Engineer: The target is the YqaJ viral recombinase domain-containing protein from Amycolatopsis mediterranei: MLGINATLADIEWDEDRTPQAEAAWERLGSHLGFTSTRPEKLYGKGPDNLWALAGDRHAVVEMKTGCTTDMIAKKDVDQLGGSVRWDQDNHPGITSIPGITSIPIMVHPSRIVNHQGTPVPGMRVITAAKLDELKTAVRSFAVALADGQGRWYDEQGVSVQLTQARLTAGKFLNAFTEVNLVES

The starting minibinder is: MSREEFERRKEEALDKLMALVFDFKREPEKALETLEKIEEVLKEYKEVLSKKFIREMRDLIEQYAKAYKKGNEKLMFAVYGSFILHIQMFRDS

Structure prediction before any mutation:
Amino acid sequence: MLGINATLADIEWDEDRTPQAEAAWERLGSHLGFTSTRPEKLYGKGPDNLWALAGDRHAVVEMKTGCTTDMIAKKDVDQLGGSVRWDQDNHPGITSIPGITSIPIMVHPSRIVNHQGTPVPGMRVITAAKLDELKTAVRSFAVALADGQGRWYDEQGVSVQLTQARLTAGKFLNAFTEVNLVES
Amino acid sequence: MSREEFERRKEEALDKLMALVFDFKREPEKALETLEKIEEVLKEYKEVLSKKFIREMRDLIEQYAKAYKKGNEKLMFAVYGSFILHIQMFRDS
């Protein structure tokens, strides 16, 4: 079993280690208390990662940690669109508009979509800067829990620490993702 | 401003923004007018909206305007979805 620091270290911008980043993203979701899966690995279809958030929301994640490009390619947004459709087809009650519950998320160095691509409706991006902020928040959460080992942390106390780090389902998306832009 | 008044005005702003976003679908020919109304709500309610929320709404306004002027209906639909999610995420944050 890998600790939080080892998990965060495996989520890196490296084209040779994308399976490790996807596995680490799965473990991260579990550490944060989400139901976390890798549908592409399990079924050969669907997203790289799927987190079940509160309110019947799914974070549908494509991991492009192997990309160094300054724009999101058409093929990558098309892939994310296909993963969202997979999620909707395989999970009754998951919808996109209005009231988006299958939330398209791409982990990519840039939030700018190439002019040839069309973003998925409601798409969010975890850029390099947002990934760094996320890692810092997760490390702070882990330190707060370690400092409190002599304290009586119950389920509510863990929830308070998650909220303060903005790592709850309701705060995570707003804190650590960005809207995409489209190349002029 | 009290906490209760802050939350009431925040909810009021988000309800107005969502109604305007649905107008993109109901009255697509008035898209540029709708974008101006969205900007007016952002200005009127800025004290209950975060700087990040306002900045990202303005990004979406710009992207929708560009898509509208080019007649790119697929991109308009994508940005329409992004408006909806952005408002929902802020409401839940």
């Amino acid at each position: 079993m890998l600790g939080i620091n080892a998990t965060l270290a495996d989520i890196e911008w490296d084209e040779d280690r994308t399976p490790q980043a996807e596995a680490a993203w799965e473990r991260l979701g579990s550490h944060l208390g989400f139901t976390s899966t890798r549908p592409e690995k399990l079924y050969g279809k669907g997203p790289d990662n799927l987190w079940a958030l509160a309110g019947d929301r799914h974070a549908v994640v494509e991991m492009k940690t192997g990309c160094t490009t300054d724009m999101i390619a058409k093929k990558d947004v098309d892939q994310l669109g296909g993963s969202v459709r997979w999620d909707q087809d395989n999970h009754p009650g998951i919808t996109s508009i209005p009231g988006i519950t299958s939330i398209p998320i791409m982990v990519h160095p840039s939030r700018i979509v190439n002019h040839q691509g069309t973003p998925v409706p409601g798409m969010r991006v975890i850029t390099a800067a947002k990934l760094d902020e996320l890692k810092t928040a997760v490390r702070s959460f882990a330190v707060a829990l370690a400092d409190g080992q002599g304290r009586w942390y119950d389920e509510q106390g863990v929830s308070v620490q998650l909220t303060q780090a903005r790592l709850t389902a309701g705060k995570f998306l707003n804190a650590f993702t960005e809207v995409n832009l489209v190349e002029s | 401003m009290s906490r209760e008044e802050f939350e009431r005005r925040k909810e009021e702003a988000l309800d107005k923004l969502m109604a305007l976003v649905f107008d993109f679908k109901r009255e697509p020919e008035k898209a540029l007018e709708t974008l101006e109304k969205i900007e007016e709500v952002l200005k009127e309610y800025k004290e209950v909206l975060s700087k990040k929320f306002i900045r990202e709404m303005r990004d979406l306004i710009e992207q929708y305007a560009k898509a509208y002027k080019k007649g790119n209906e697929k991109l308009m639909f994508a940005v329409y979805g992004s408006f909806i999610l952005h408002i929902q995420m802020f409401r839940d944050s």

Analyst: Every structure and binding outcome here is a computed prediction rather than a measurement.

Engineer: How would binding shift if the binder took on E56→R, in helix 3?

Analyst: It would likely weaken sharply. Binder E56 forms a salt bridge with target R124 and rests against target V179. The variant has no reliable pose, but arginine presumably turns that attraction into repulsion. The starting design remains our reference, the best so far.

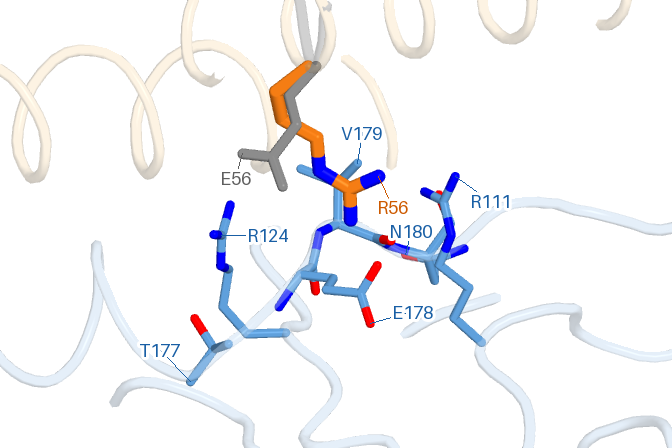
E56→R laid onto the reference pose, with the old side chain gray, the new one orange, and target residues including R124 and V179 blue. Only one of the repeated predictions is pictured each time, with dashes for its possible hydrogen bonds; a bond that most other predictions lack is treated as absent in the text.

Engineer: Does S82→L, in the binder's helix 4, reduce binding?

Analyst: Yes, predicted binding falls steeply. The small serine hydrogen-bonds to the backbone of target G122. The variant cannot be placed with confidence, though leucine may be too bulky to sit so near the target's main chain. S82 stays.

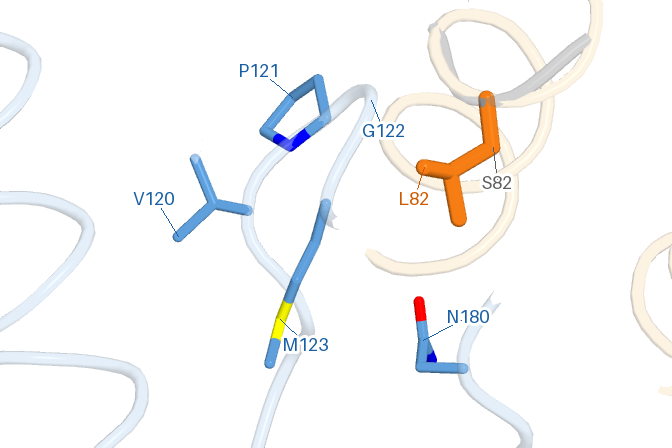
S82→L laid onto the reference pose, near target P121, G122 and M123.

Engineer: How's binding affected by L60→W, in the binder's helix 3?

Analyst: Very negatively, the prediction says. Leucine makes a hydrophobic contact with target V179. Tryptophan is also hydrophobic but much larger, so crowding is plausible, although there is no dependable pose to confirm it. L60 stays.

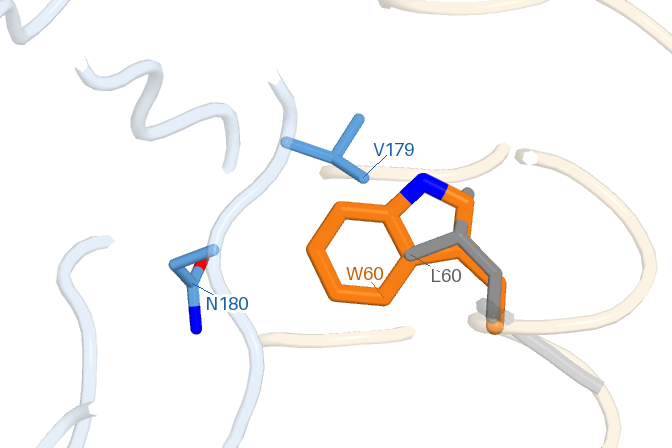
L60→W beside target V179 and N180.

Engineer: True or false: L85→Q, in helix 4, would boost the binder's affinity.

Analyst: True, predicted affinity goes up. Leucine lies against target I100, I103, G122 and R124. Glutamine keeps the G122 contact and hydrogen-bonds to the backbone of target G99. Among other shifts, binder I84 moves from target P98 to I100, which binder Q88 now also leans on. An amide may suit this site because backbone groups lie among the hydrophobic side chains. This variant becomes the reference.

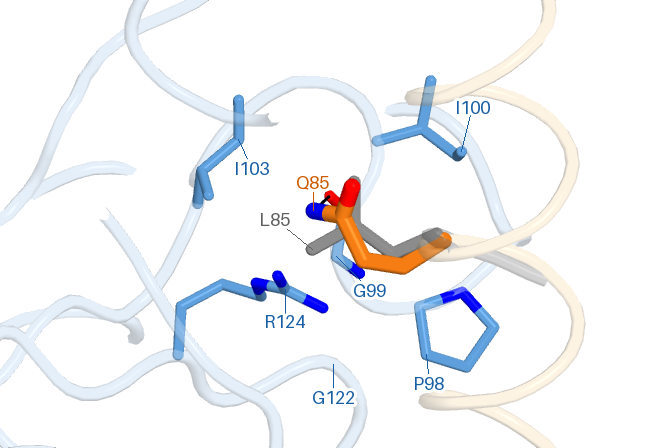
L85→Q among target G99, I100, I103, G122 and R124.

Engineer: If we swap in K52→H, in helix 3, does the binder hold on any differently?

Analyst: Yes, it is predicted to lose much of its hold. Although close to the positive target R124, lysine hydrogen-bonds to the backbone of target N174 and T177. Histidine only grazes N174, and binder K74 loses target T118. The cost could come from the missing bonds or from accommodating a rigid ring. K52 stays.

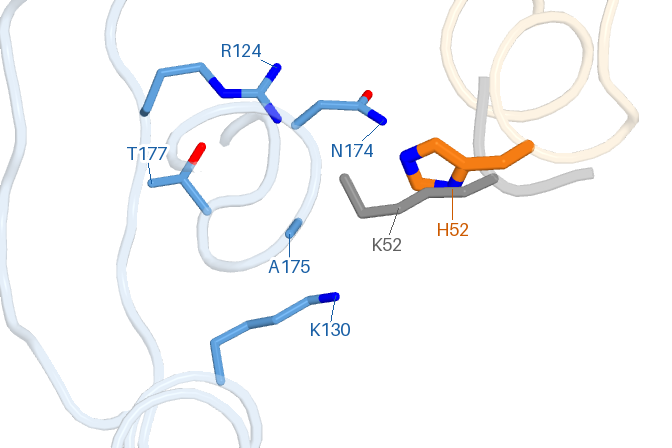
K52→H near target R124, N174 and T177.

Engineer: Is binding preserved, improved, or reduced following Q85→M in the binder's helix 4?

Analyst: Reduced, by prediction. Methionine touches target I103 and G122 but cannot make glutamine's hydrogen bond to target G99, and binder Q88 loses its packing against target I100. Both leucine and methionine trail glutamine, which suggests that a polar tip is useful here. Q85 stays.

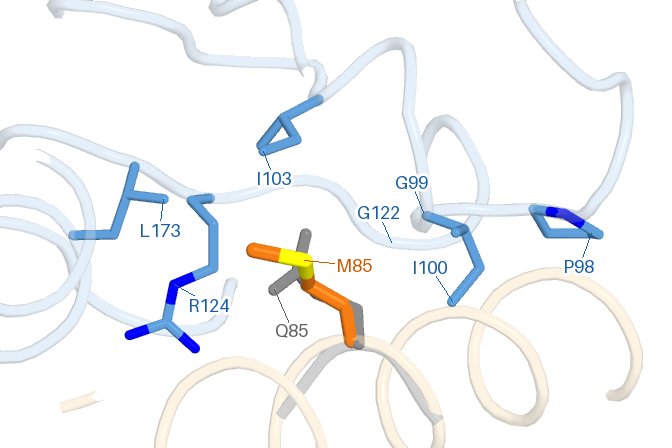
Q85→M near target G99, I100, I103 and G122.

Engineer: How would binding shift if the binder took on M89→W, in helix 4?

Analyst: It would probably weaken a great deal. Methionine fits against target R124, L173 and N174. No trustworthy pose emerges for tryptophan, whose broad, rigid ring may not fit the same space. M89 stays.

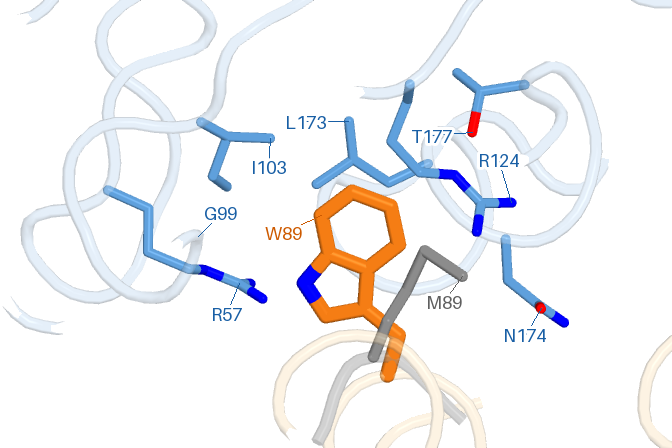
M89→W beside target R124, L173 and N174.

Engineer: Does D59→E, in the binder's helix 3, reduce binding?

Analyst: No, it increases predicted binding. Both acids form a salt bridge with target R111 and touch target L181. Elsewhere, binder H86 gains target V179, while some contacts drop out, including the bond from binder S82 to target G122. Glutamate's extra carbon may let the charges meet more comfortably, but the contacts alone don't explain the gain. The reference now carries Q85 and E59.

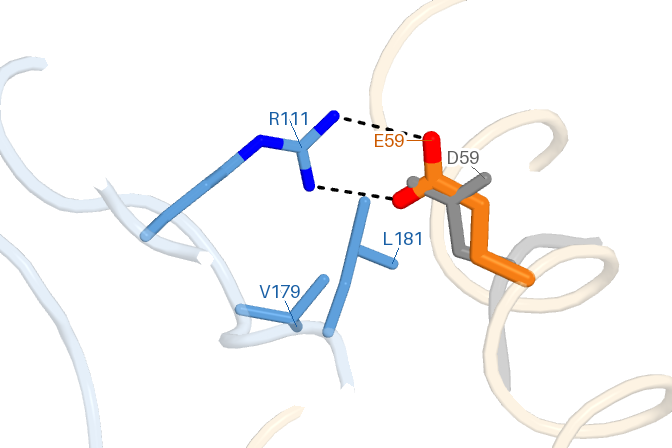
D59→E with target R111, V179 and L181.

Engineer: How's binding affected by A78→R, in the binder's helix 4?

Analyst: It is expected to suffer badly. Alanine sits against target P119. Arginine instead meets target T118 and P121, and binder F77 loses its own contact with that proline. A long, charged side chain seems poorly suited to a proline-rich loop where a methyl group fits. A78 stays.

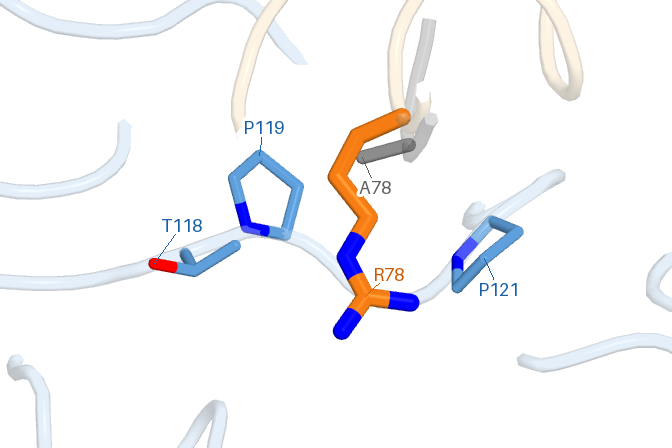
A78→R beside target T118, P119 and P121.

Engineer: True or false: L75→G, in helix 4, would boost the binder's affinity.

Analyst: False; predicted affinity goes down. Leucine covers target P119, whereas glycine merely brushes target T118. Binder A78 loses that proline too, and new contacts elsewhere apparently don't compensate. Glycine removes hydrophobic surface and may also loosen the helix. L75 stays.

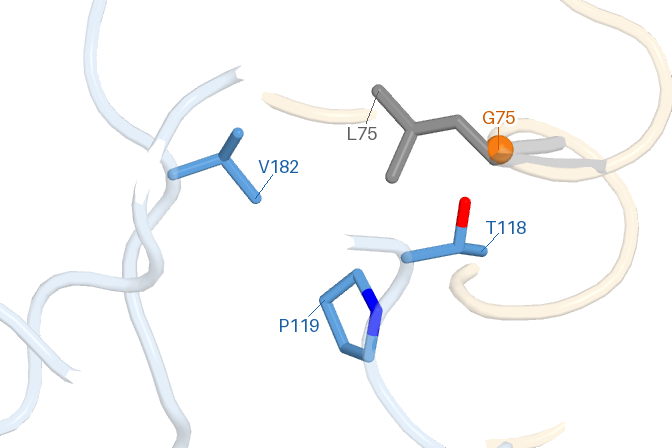
L75→G near target T118, P119 and V182.

Engineer: If we swap in D92→A, at the end of helix 4, does the binder hold on any differently?

Analyst: Yes, its modelled hold is far weaker. Aspartate forms a salt bridge with target R57, while alanine has no charge and scarcely reaches target G170. Losing that charge pair is the likely cause. D92 stays.

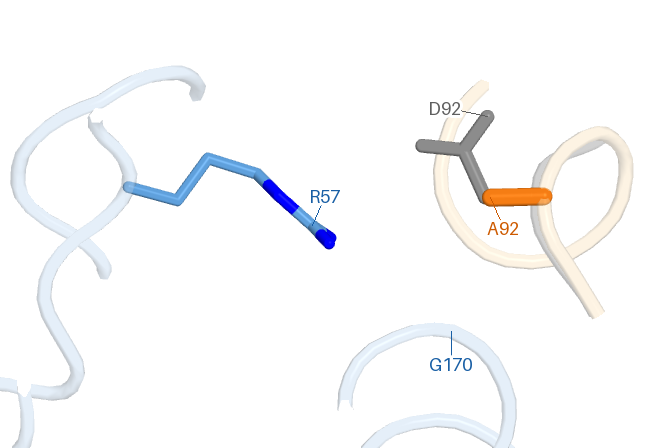
D92→A with target R57 and G170.

Engineer: Is binding preserved, improved, or reduced following E59→Y in the binder's helix 3?

Analyst: Greatly reduced, in the prediction. Tyrosine keeps the contact with target L181, adds V179 and hydrogen-bonds to the V182 backbone, but gives up the salt bridge to target R111. Binder K52 also loses its bond to target T177. The new contacts seem a poor trade for the negative charge that either acid supplies. E59 stays.

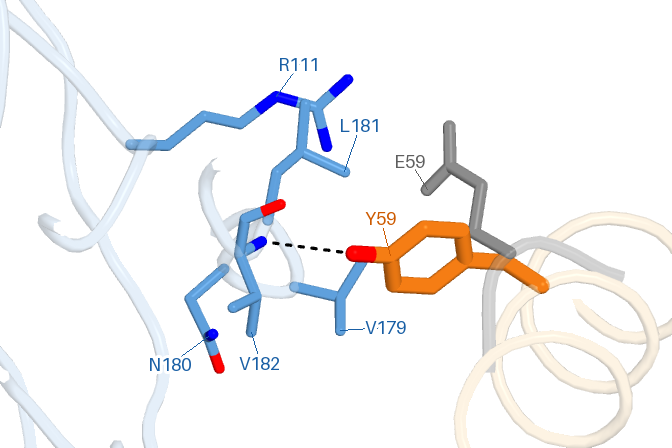
E59→Y among target R111, V179, L181 and V182.

Engineer: How would binding shift if the current reference took on E56→R?

Analyst: It would likely weaken sharply, as in the starting design. Binder E56 still pairs with target R124 and touches V179, and it now lies near the negative target E178. Arginine might seem a match for that acid, yet again there is no reliable pose. Its bulk, or repulsion from target R124, may outweigh any attraction. E56 stays.

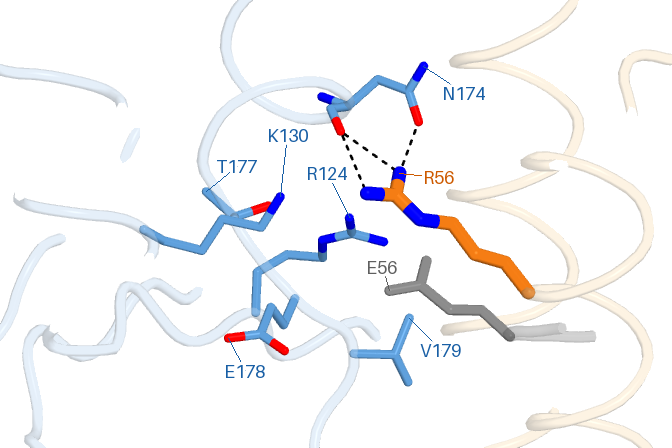
E56→R near target R124, E178 and V179.

Engineer: Does M89→I, in the binder's helix 4, reduce binding?

Analyst: No, computed binding improves. Isoleucine retains target R124 and L173 and recovers target N174, a contact lost with D59→E. Binder Q85 gains a hydrogen bond to the backbone of target G122. Binder E56 gives up its salt bridge to target R124, while settling against target E178 and bonding to the V179 backbone. A compact, branched side chain may fit here better than methionine or tryptophan. The mutation joins Q85 and E59 in the reference.

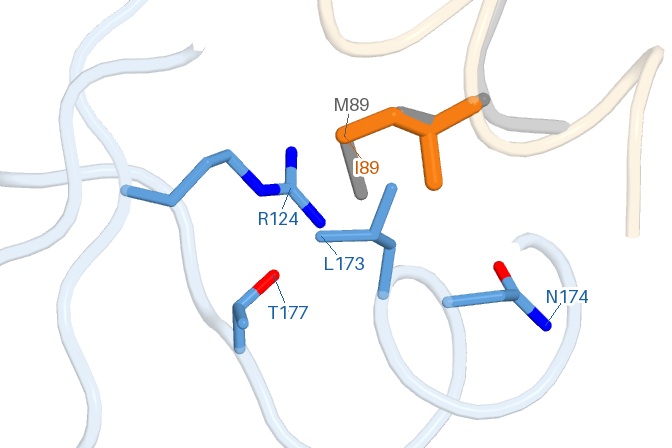
M89→I beside target R124, L173 and N174.

Engineer: How's binding affected by K52→S, in the binder's helix 3?

Analyst: It isn't, really, according to the prediction. Serine makes no lasting target contact, so lysine's bonds to target N174 and T177 disappear, as does the bond from binder E56 to target V179. Removing a positive charge near target R124 may offset this. Those lysine bonds are therefore unlikely to explain the histidine trial on their own, although that trial has a different reference. K52 stays.

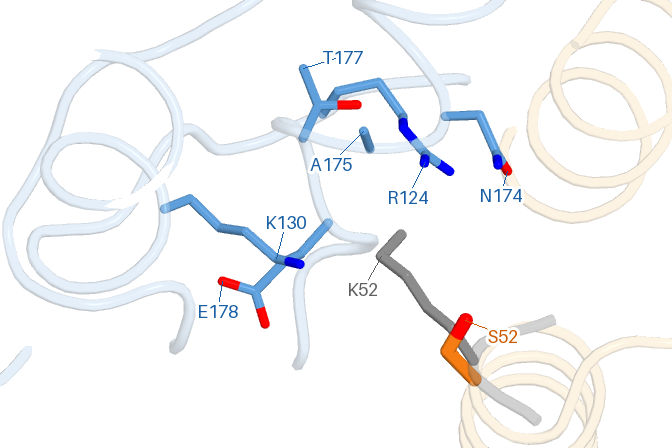
K52→S near target R124, N174 and T177.

Engineer: Which design comes out best overall?

Analyst: The one carrying L85→Q, D59→E and M89→I. It is predicted to bind far better than the start, with a confidently modelled interface. Its sequence is: MSREEFERRKEEALDKLMALVFDFKREPEKALETLEKIEEVLKEYKEVLSKKFIREMRELIEQYAKAYKKGNEKLMFAVYGSFIQHIQIFRDS

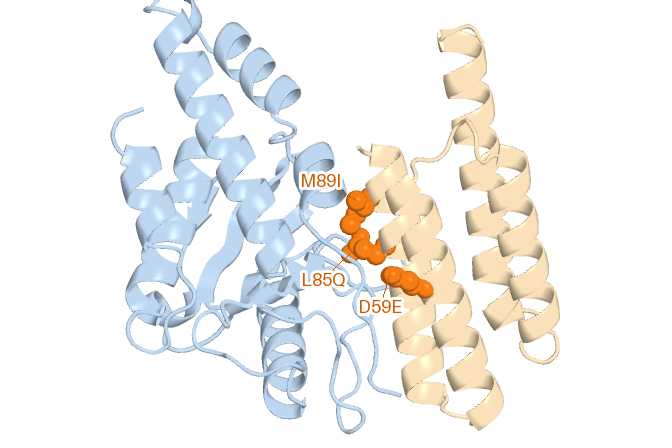
The final complex, with the target pale blue, the binder pale orange, and the side chains from D59→E, L85→Q and M89→I as orange spheres.

Engineer: What does this target want from a binder?

Analyst: The predictions favor an interface on binder helices 3 and 4, with acids facing target arginines: glutamate at 59 for R111, and aspartate at 92 for R57. They also favor glutamine at binder position 85, where it can bond to the target's backbone, and a compact hydrophobic residue at 89, against target R124, L173 and N174. Binder L60 covers target V179, while binder L75 and the small A78 meet target P119. Binder position 52 accepts lysine or serine, though histidine fares badly.

On the binder, the predictions argue against replacing E56 with arginine, removing the charge at 59 or 92, or cutting position 75 back to glycine. They also disfavor the larger side chains tried at four sites: tryptophan at 60 or 89, arginine at 78, and leucine in place of serine at 82.